Changing a nanobody against an ArnR1-like protein

The target is an ArnR1-like winged helix-turn-helix domain-containing protein from the Asgard group, or possibly one domain of it: MIDNGETIESLVDRLGRTKRLILIELTKGEAGYKKLSKKLRIGLDTIRSHIKTGKHSNSLNQLGLIQQEERGWSITESGEKVLEILRKNPEYSSFFFDTTSMEKEN

The starting nanobody, numbered sequentially along its chain, is: EVQLQASGGGLVQAGGSLRLSCAASRSGSVIYSMGWYRQAPGKQRELVASIIGTTTTNYPDSVKGRFAISRDNAENTVYLQMNSLKPEDTAVYYCNTETFRGRDFWGQGTQVTVSS

Co-folded model of the target and the binder:
Amino acid sequence: MIDNGETIESLVDRLGRTKRLILIELTKGEAGYKKLSKKLRIGLDTIRSHIKTGKHSNSLNQLGLIQQEERGWSITESGEKVLEILRKNPEYSSFFFDTTSMEKEN
Amino acid sequence: EVQLQASGGGLVQAGGSLRLSCAASRSGSVIYSMGWYRQAPGKQRELVASIIGTTTTNYPDSVKGRFAISRDNAENTVYLQMNSLKPEDTAVYYCNTETFRGRDFWGQGTQVTVSS
């Protein structure tokens, strides 16, 4: 259960697209700003805002969905609960299995 | 990739209890669900318990109320508490993980033998 009494489903509904994509990418492992920016094709400043600093909305870290590690960011228990809902949602479930993640890398 | 080490099996009298544990190796991928399956000689492997995250559990009727699965995400370890054991629970018990990307990994299994 998220603090303030909000359901996890309600929190997921108000998460923006960028925050959802970052969370899904982090299921592949810890990642820092440069790796996330490159993989998602989103600018570094935008990535940093959604992860840590927050501008117009709380960041993923401020929401308690990710935590800082030595080599980047990882998903918390609360973040895993959000991801469970995203995996079940047809709009987002394909991003866990998209073509890039299923192909061999050189 | 994800390596699983199961332990806690053994020989126990009917009515007794066992606790199985299974530790997943650290990996780059986040684990979506963990579970336990069992296979008796000549039978198909069957689900015994599964857990998504730390709270969403599922059990077949044959073990419901007797078995309890729990998961410690900090240690990537899943447990199966087996109570009121019966001879028909005799099997090799396998732990399993599924990543968020849908990849399955299996442990080697641990023998559970319940004597009458």

Every structure and effect on binding here is computed, reflecting a model's judgment of the interface rather than a measurement.

1. Problem: What comes of changing the binder's tyrosine 32 to proline (CDR1), glycine 53 to alanine (CDR2) and glycine 102 to asparagine (CDR3)? Solution: The variant is predicted to bind more weakly than the start, which remains the working design. Tyr32 lies against target Glu84 and Arg87, while the glycines only graze the target. The variant cannot be placed reliably. Losing the ring may matter, but this round cannot separate the changes.

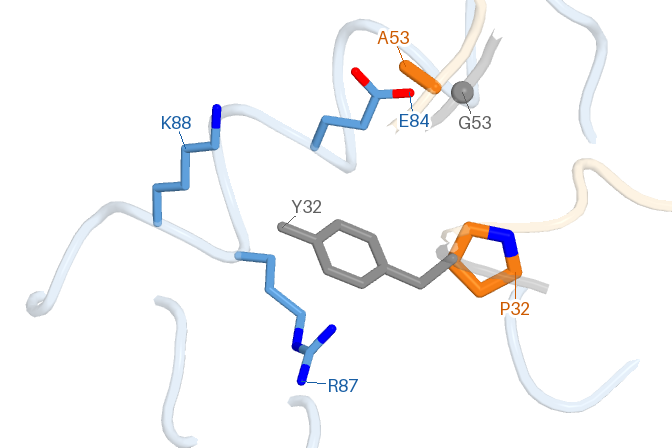
Tyrosine 32 to proline and glycine 53 to alanine, overlaid on the earlier pose near Glu84, Arg87 and Lys88, with old side chains gray, new ones orange and target residues blue. Here and below, any dashes link polar atoms that lie close in one sampled model; only those that persist from model to model count as bonds in the text.

2. Problem: How does isoleucine 52 to threonine, in CDR2, fare? Solution: It is expected to hurt and is dropped. Ile52 rests on target Glu84. Threonine trades some nonpolar surface for a hydroxyl that could bond to that acid, but here the model finds no convincing arrangement.

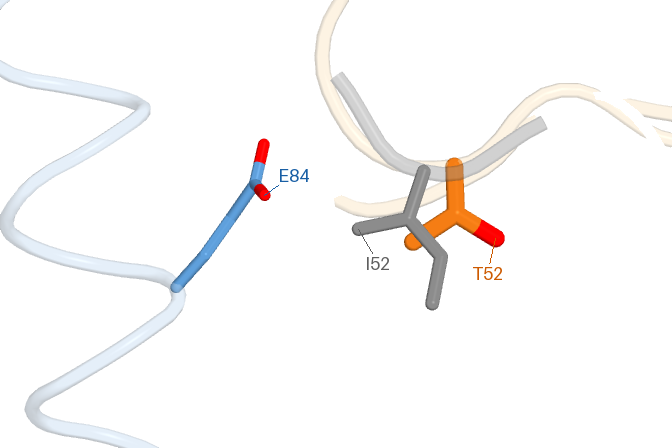
Isoleucine 52 to threonine beside target Glu84.

3. Problem: What about threonine 56 to arginine in CDR2, with phenylalanine 100 to valine in CDR3? Solution: The pair is less likely to bind, by the model, and is set aside. Thr56 has no lasting contact, whereas Phe100 lies against target Thr27, Leu83, Glu84, Arg87 and Phe96. The variant's position is uncertain, and either change could be responsible.

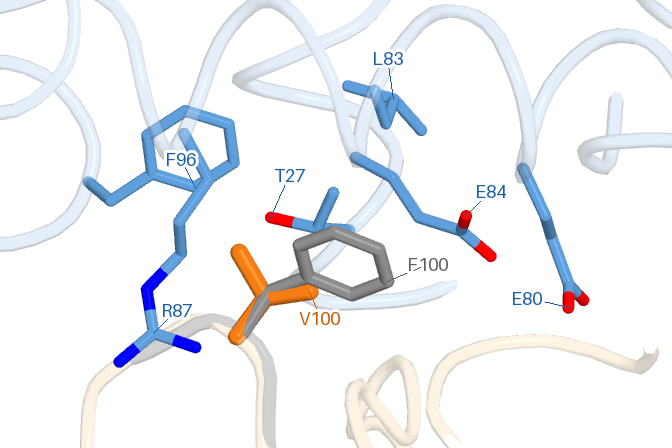
Phenylalanine 100 to valine, overlaid on the earlier pose near target Thr27, Leu83, Arg87 and Phe96.

4. Problem: What does glycine 53 to leucine do? Solution: It is expected to give a weaker binder, so glycine stays. Gly53 just brushes target Glu84, and with leucine no dependable complex emerges. A bulky, greasy side chain may fit poorly against this charged helix.

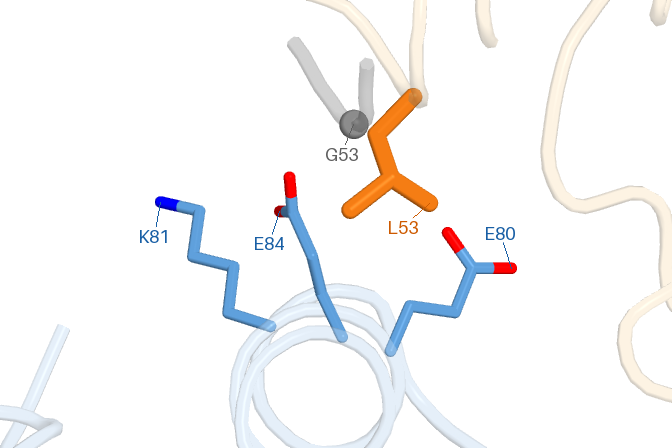
Glycine 53 to leucine near target Glu80, Lys81 and Glu84.

5. Problem: How does the design respond to arginine 101 to asparagine, in CDR3? Solution: It is predicted to bind more weakly, and the change is discarded. Arg101 leans on target Lys28, putting like charges close together. Asparagine removes that pairing, yet the binder finds no settled position, so charge relief alone appears insufficient.

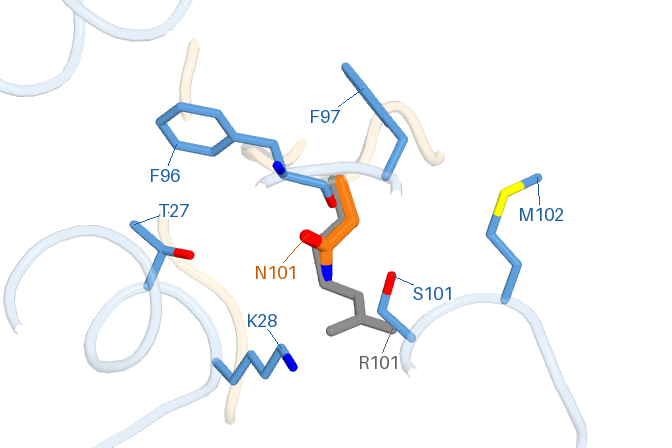
Arginine 101 to asparagine, overlaid on the earlier pose near target Thr27, Lys28, Phe96 and Phe97.

6. Problem: What follows from phenylalanine 100 to glutamine? Solution: The change is expected to hurt, leaving the start as the working design. The ring touches a partly hydrophobic patch including target Leu83 and Phe96. The variant has no trustworthy placement, plausibly because a polar amide suits that patch poorly.

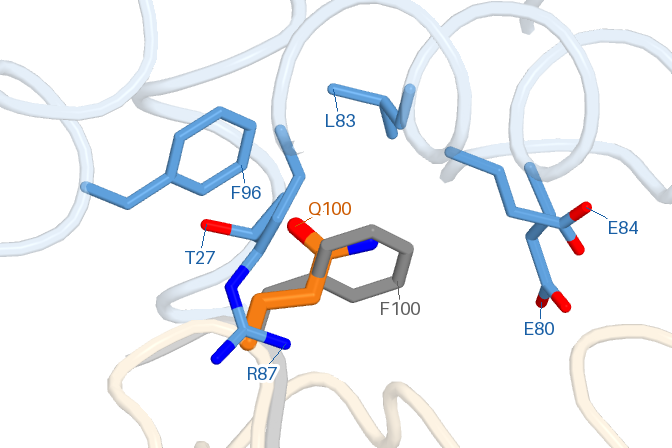
Phenylalanine 100 to glutamine, overlaid on the earlier pose near target Thr27, Leu83, Arg87 and Phe96.

7. Problem: What happens when isoleucine 52 to threonine accompanies glycine 53 to alanine? Solution: The pair is predicted to bind far more tightly and enters the working design. Thr52 still rests on target Glu84 and now hydrogen-bonds to it. Ala53 meets target Glu80 and bonds to Glu84 through its backbone. The binder's unchanged Thr54 also engages, touching target Lys81 and bonding to Glu84 through both backbone and side chain. Since Thr52 alone is expected to hurt, alanine probably helps seat the loop so that its donors surround the carboxylate.

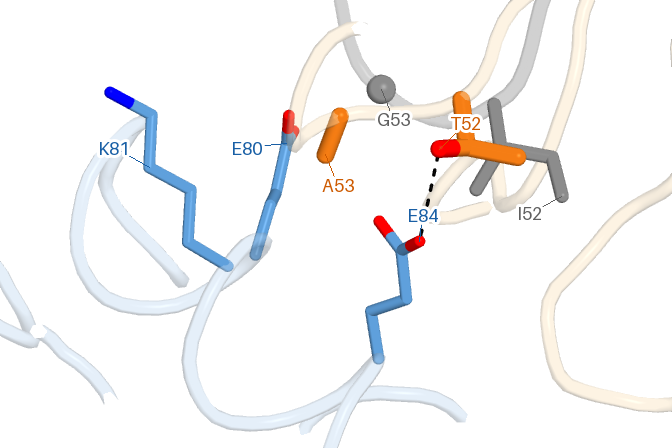
Isoleucine 52 to threonine and glycine 53 to alanine beside target Glu80, Lys81 and Glu84.

8. Problem: Where does arginine 101 to valine lead? Solution: Predicted binding is essentially unchanged, and the working design stays as it is. Valine rests on target Lys28 just as arginine does, suggesting that the positive charge is dispensable here.

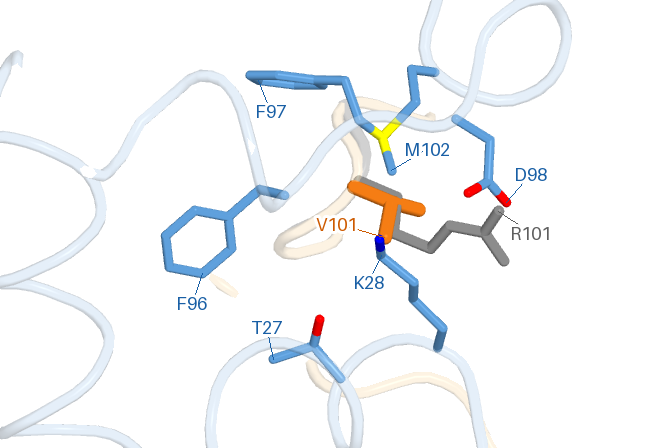
Arginine 101 to valine near target Thr27, Lys28, Phe96 and Phe97.

9. Problem: What if arginine 101 to valine comes with glycine 28 to arginine (CDR1) and aspartate 104 to tyrosine (CDR3)? Solution: This is expected to be a stronger binder, and all three changes carry forward. Val101 only skims target Thr27, Lys28, Phe96 and Phe97. The binder's Arg28 grazes target Gly29, as its glycine did, and position 104 has no stable contact before or after. These contacts do not explain the gain, though round 8 suggests that valine alone is not the cause.

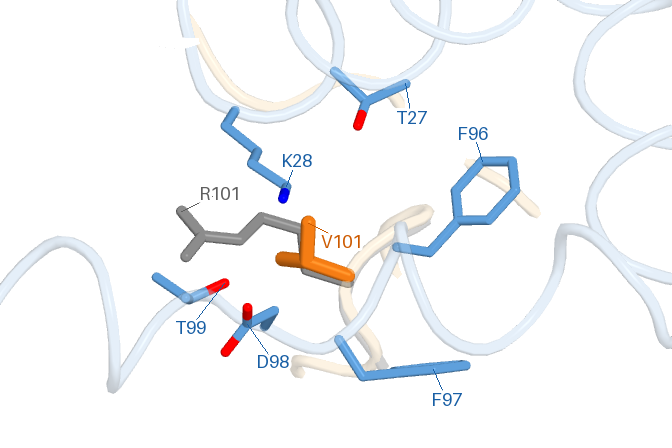
Arginine 101 to valine with target Thr27, Lys28, Phe96 and Phe97.

10. Problem: What is the effect of tyrosine 32 to arginine with threonine 99 to tryptophan, in CDR3? Solution: The variant is far less likely to bind, by the model, and is dropped. Tyr32 covers target Glu84 and Arg87, and Thr99 lightly touches Arg87. No reliable complex remains. The new arginine might repel Arg87, or tryptophan might crowd the loop.

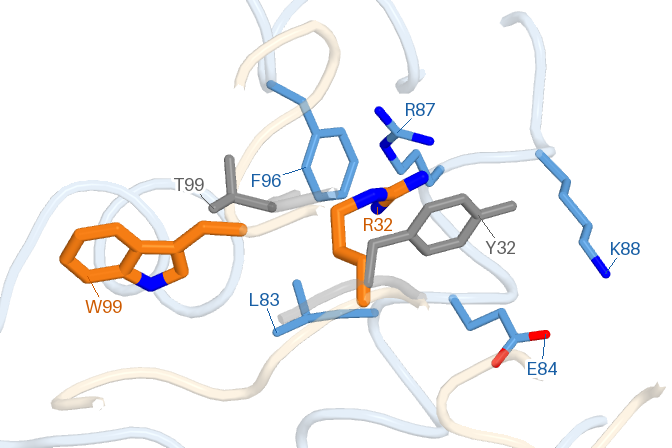
Tyrosine 32 to arginine and threonine 99 to tryptophan, overlaid on the earlier pose near target Glu84, Arg87 and Phe96.

11. Problem: How do glutamate 98 to methionine, valine 101 to lysine and glycine 102 to tyrosine fare together in CDR3? Solution: They are expected to hurt greatly, and none is kept. Glu98 forms a salt bridge with target Arg87 that neutral methionine cannot make, while the other positions make only glancing contact. The variant cannot be located with confidence. The missing bridge is a plausible cause, though not an isolated one.

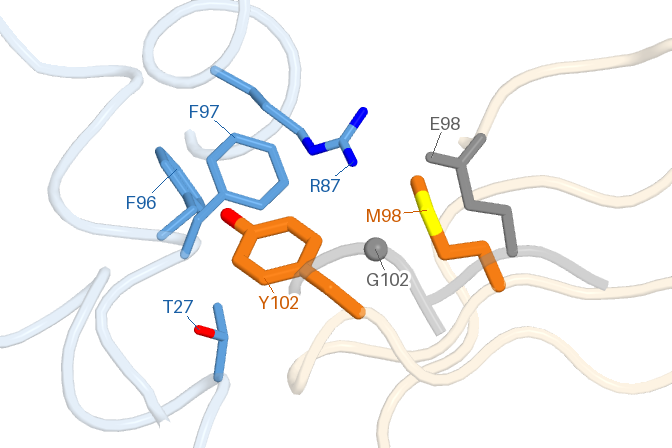
Glutamate 98 to methionine and glycine 102 to tyrosine, overlaid on the earlier pose near target Arg87, Phe96 and Phe97.

12. Problem: What about tyrosine 32 to serine, phenylalanine 100 to leucine and glycine 102 to tyrosine? Solution: Much weaker binding is predicted, so the working design stands. Both rings that lie against target Glu84 and Arg87 disappear, and a bulky residue replaces the glycine near target Phe97. The model settles on no clear arrangement, and the blame cannot be divided.

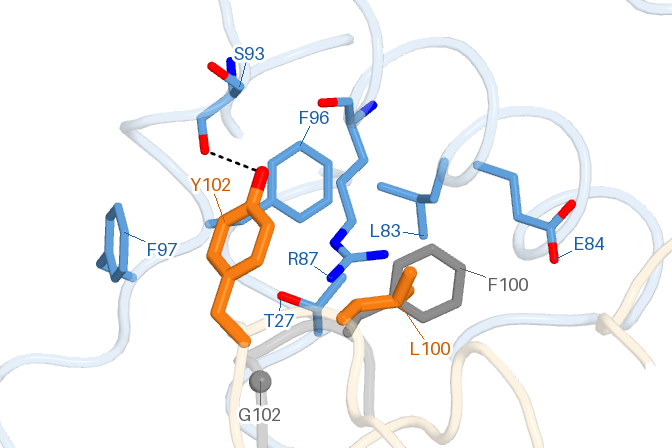
Phenylalanine 100 to leucine and glycine 102 to tyrosine near target Leu83, Arg87, Phe96 and Phe97.

13. Problem: What does alanine 53 to glycine do? Solution: It is predicted to bind far more weakly, so alanine stays. Ala53 touches target Glu80 and Lys81 and bonds to Glu84 through its backbone, whereas glycine merely brushes Glu84. The binder's Thr52 also loses its hydrogen bond to Glu84, and Thr54 loses its backbone bond there and its contact with Lys81. A single methyl group appears to organize the loop, perhaps by combining close contact with reduced flexibility.

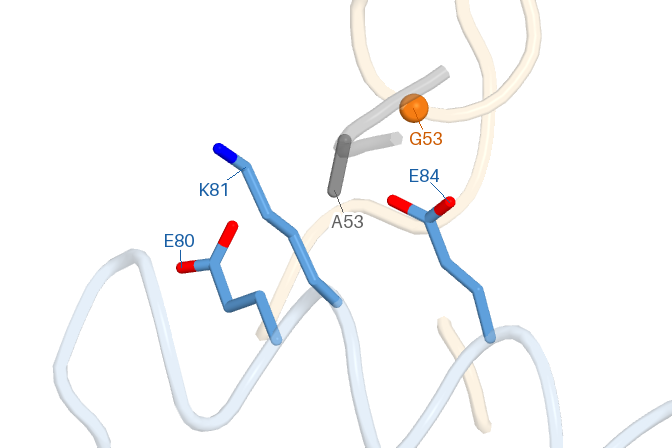
Alanine 53 to glycine beside target Glu80, Lys81 and Glu84.

14. Problem: How does phenylalanine 100 to valine fare on its own? Solution: It is expected to help and joins the working design. Valine keeps the contacts with target Thr27 and Phe96 and the backbone hydrogen bond to Arg87. It no longer packs against Glu80, Leu83, Glu84 or Arg87, and the binder's Val30 leaves Glu80. Lost contacts do not explain a gain, but a compact hydrophobic residue may fit more easily once CDR2 is anchored. Round 3 differs in both its background and its accompanying Arg56.

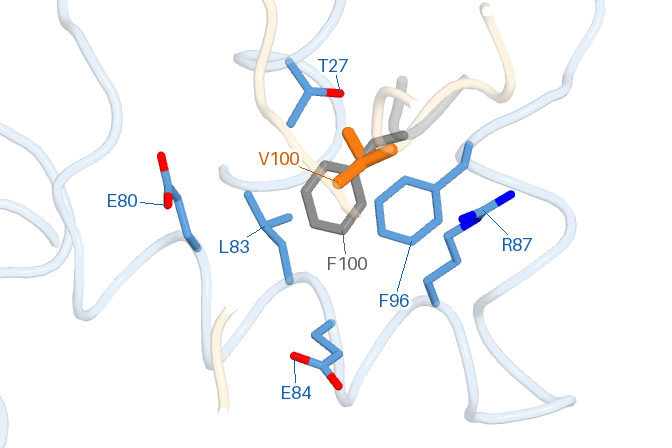
Phenylalanine 100 to valine among target Thr27, Leu83, Glu84, Arg87 and Phe96.

15. Problem: What comes of glutamate 98 to serine, valine 101 to alanine and arginine 103 to asparagine, all in CDR3? Solution: A much weaker binder is expected, and the set is discarded. Serine cannot replace the salt bridge from Glu98 to target Arg87, while Val101 contributes little contact and Arg103 nothing steady. The complex becomes uncertain. As in round 11, the bridge is a suspect among several changes.

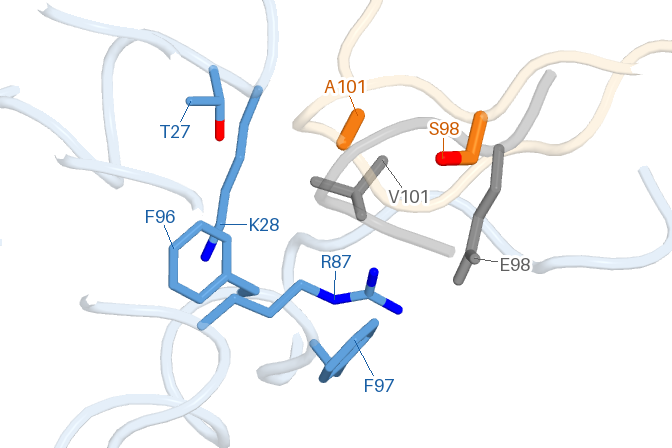
Glutamate 98 to serine and valine 101 to alanine, overlaid on the earlier pose near target Lys28, Arg87 and Phe96.

16. Problem: What follows from alanine 53 to asparagine, valine 101 to tyrosine and tyrosine 104 to tryptophan? Solution: By the model, binding is far less likely, and none carries forward. Of these positions, only Ala53 sits closely against the target, at Glu80, Lys81 and Glu84. No credible placement results. Asparagine may be too large there, although the bigger CDR3 residues could also interfere.

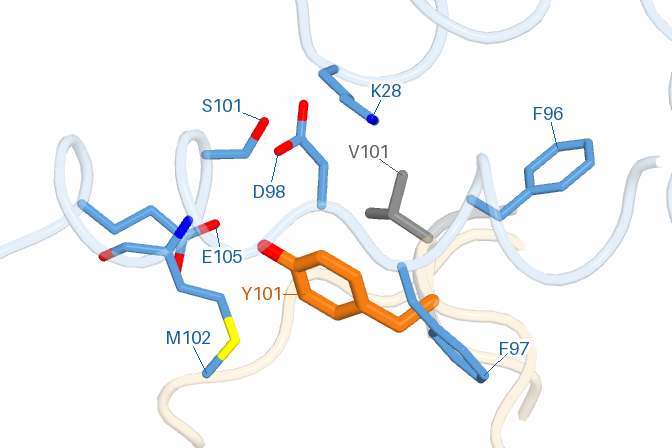
Valine 101 to tyrosine near target Lys28, Phe96 and Phe97.

17. Problem: What happens with tyrosine 32 to leucine, threonine 52 to valine and valine 101 to isoleucine? Solution: The variant is predicted to bind much more weakly and is dropped. Valine resembles Thr52 in shape but lacks the hydroxyl that bonds to target Glu84, and leucine removes the ring lying against Glu84 and Arg87. Either loss, or the larger residue at 101, could explain why the binder is no longer placed reliably.

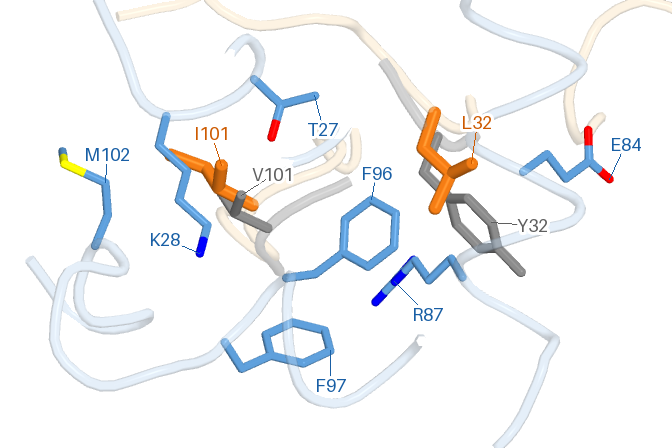
Tyrosine 32 to leucine and valine 101 to isoleucine, overlaid on the earlier pose near target Lys28, Glu84, Arg87 and Phe96.

18. Problem: How do threonine 54 to aspartate (CDR2), valine 101 to isoleucine and arginine 103 to aspartate fare? Solution: They are expected to hurt badly, so the working design is unchanged. Thr54 touches target Lys81 and hydrogen-bonds to Glu84, while the other positions are peripheral. The variant's position is unresolved. Aspartate at 54 would put a negative charge beside Glu84, a likely liability that is not tested alone.

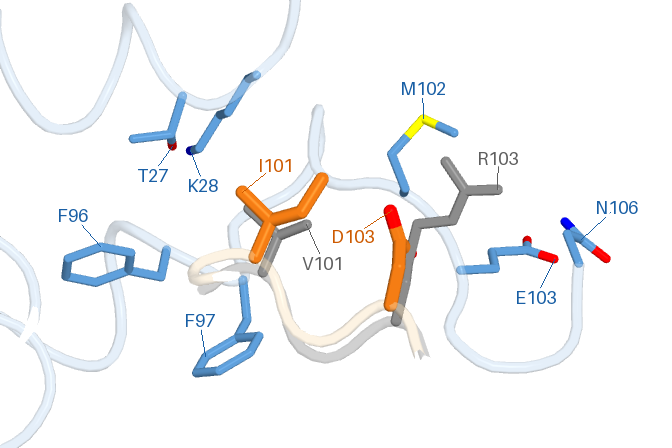
Valine 101 to isoleucine and arginine 103 to aspartate, overlaid on the earlier pose near target Lys28, Phe96 and Phe97.

19. Problem: What is the effect of threonine 52 to serine, threonine 99 to isoleucine and arginine 103 to valine? Solution: Far weaker binding is predicted, and the changes are set aside. Thr52 both touches and bonds to target Glu84, Thr99 grazes Arg87, and Arg103 has no regular partner. No convincing complex forms. Serine keeps the hydroxyl, so the missing methyl group or the CDR3 changes may be responsible.

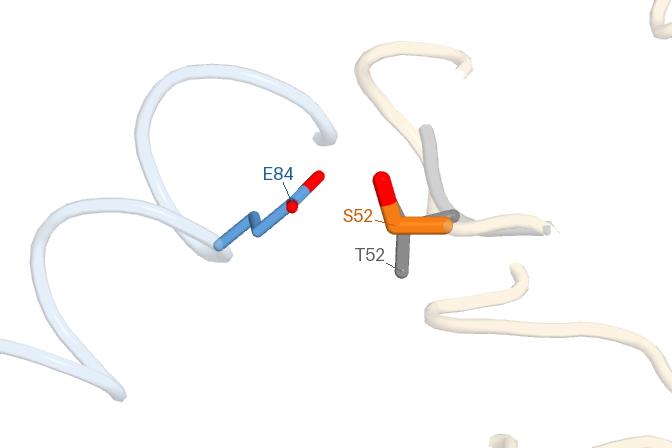
Threonine 52 to serine, overlaid on the earlier pose beside target Glu84.

The best design overall is the working design from round 14: EVQLQASGGGLVQAGGSLRLSCAASRSRSVIYSMGWYRQAPGKQRELVASITATTTTNYPDSVKGRFAISRDNAENTVYLQMNSLKPEDTAVYYCNTETVVGRYFWGQGTQVTVSS

It differs from the start at Arg28, Thr52, Ala53, Val100, Val101 and Tyr104. It is predicted to bind far more tightly, although the modelled interface is only moderately certain.

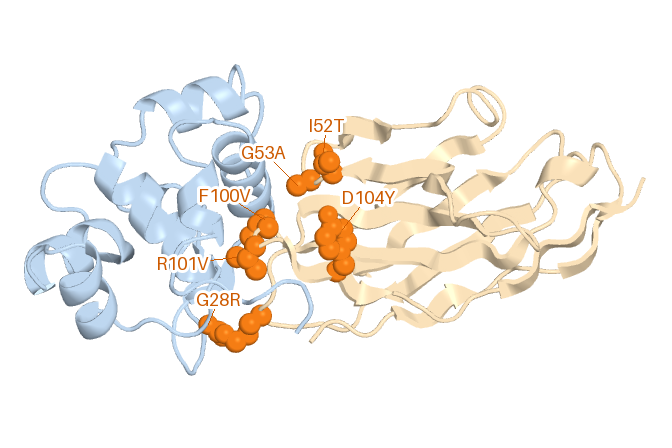
The whole final complex, with the target pale blue, the binder pale orange and side chains that differ from the start as orange spheres.

What does this target want from a binder? The predictions favor gripping its helix from Glu80 to Arg87. Target Glu84 takes hydrogen bonds from CDR2, with threonines at binder positions 52 and 54 around a small alanine at 53, the residue with the clearest individual support. Target Arg87 pairs with the binder's acidic Glu98 and aromatic Tyr32, though neither is tested alone. At binder position 100, a compact hydrophobic valine against target Thr27 and Phe96 is favored once CDR2 is in place.

Around this core, binder Arg28 meets target Glu30, and binder Val30 touches target Thr27 and Ile75. In the binder's framework, Arg71 forms a salt bridge with target Glu80, and Asn73 rests on target Glu77.

The predictions argue against glycine or leucine at 53, glutamine at 100 and asparagine at 101, each in the background tested. More tentatively, they disfavor removing the ring at 32, the hydroxyl at 52 or the acid at 98, and placing an acid at 54.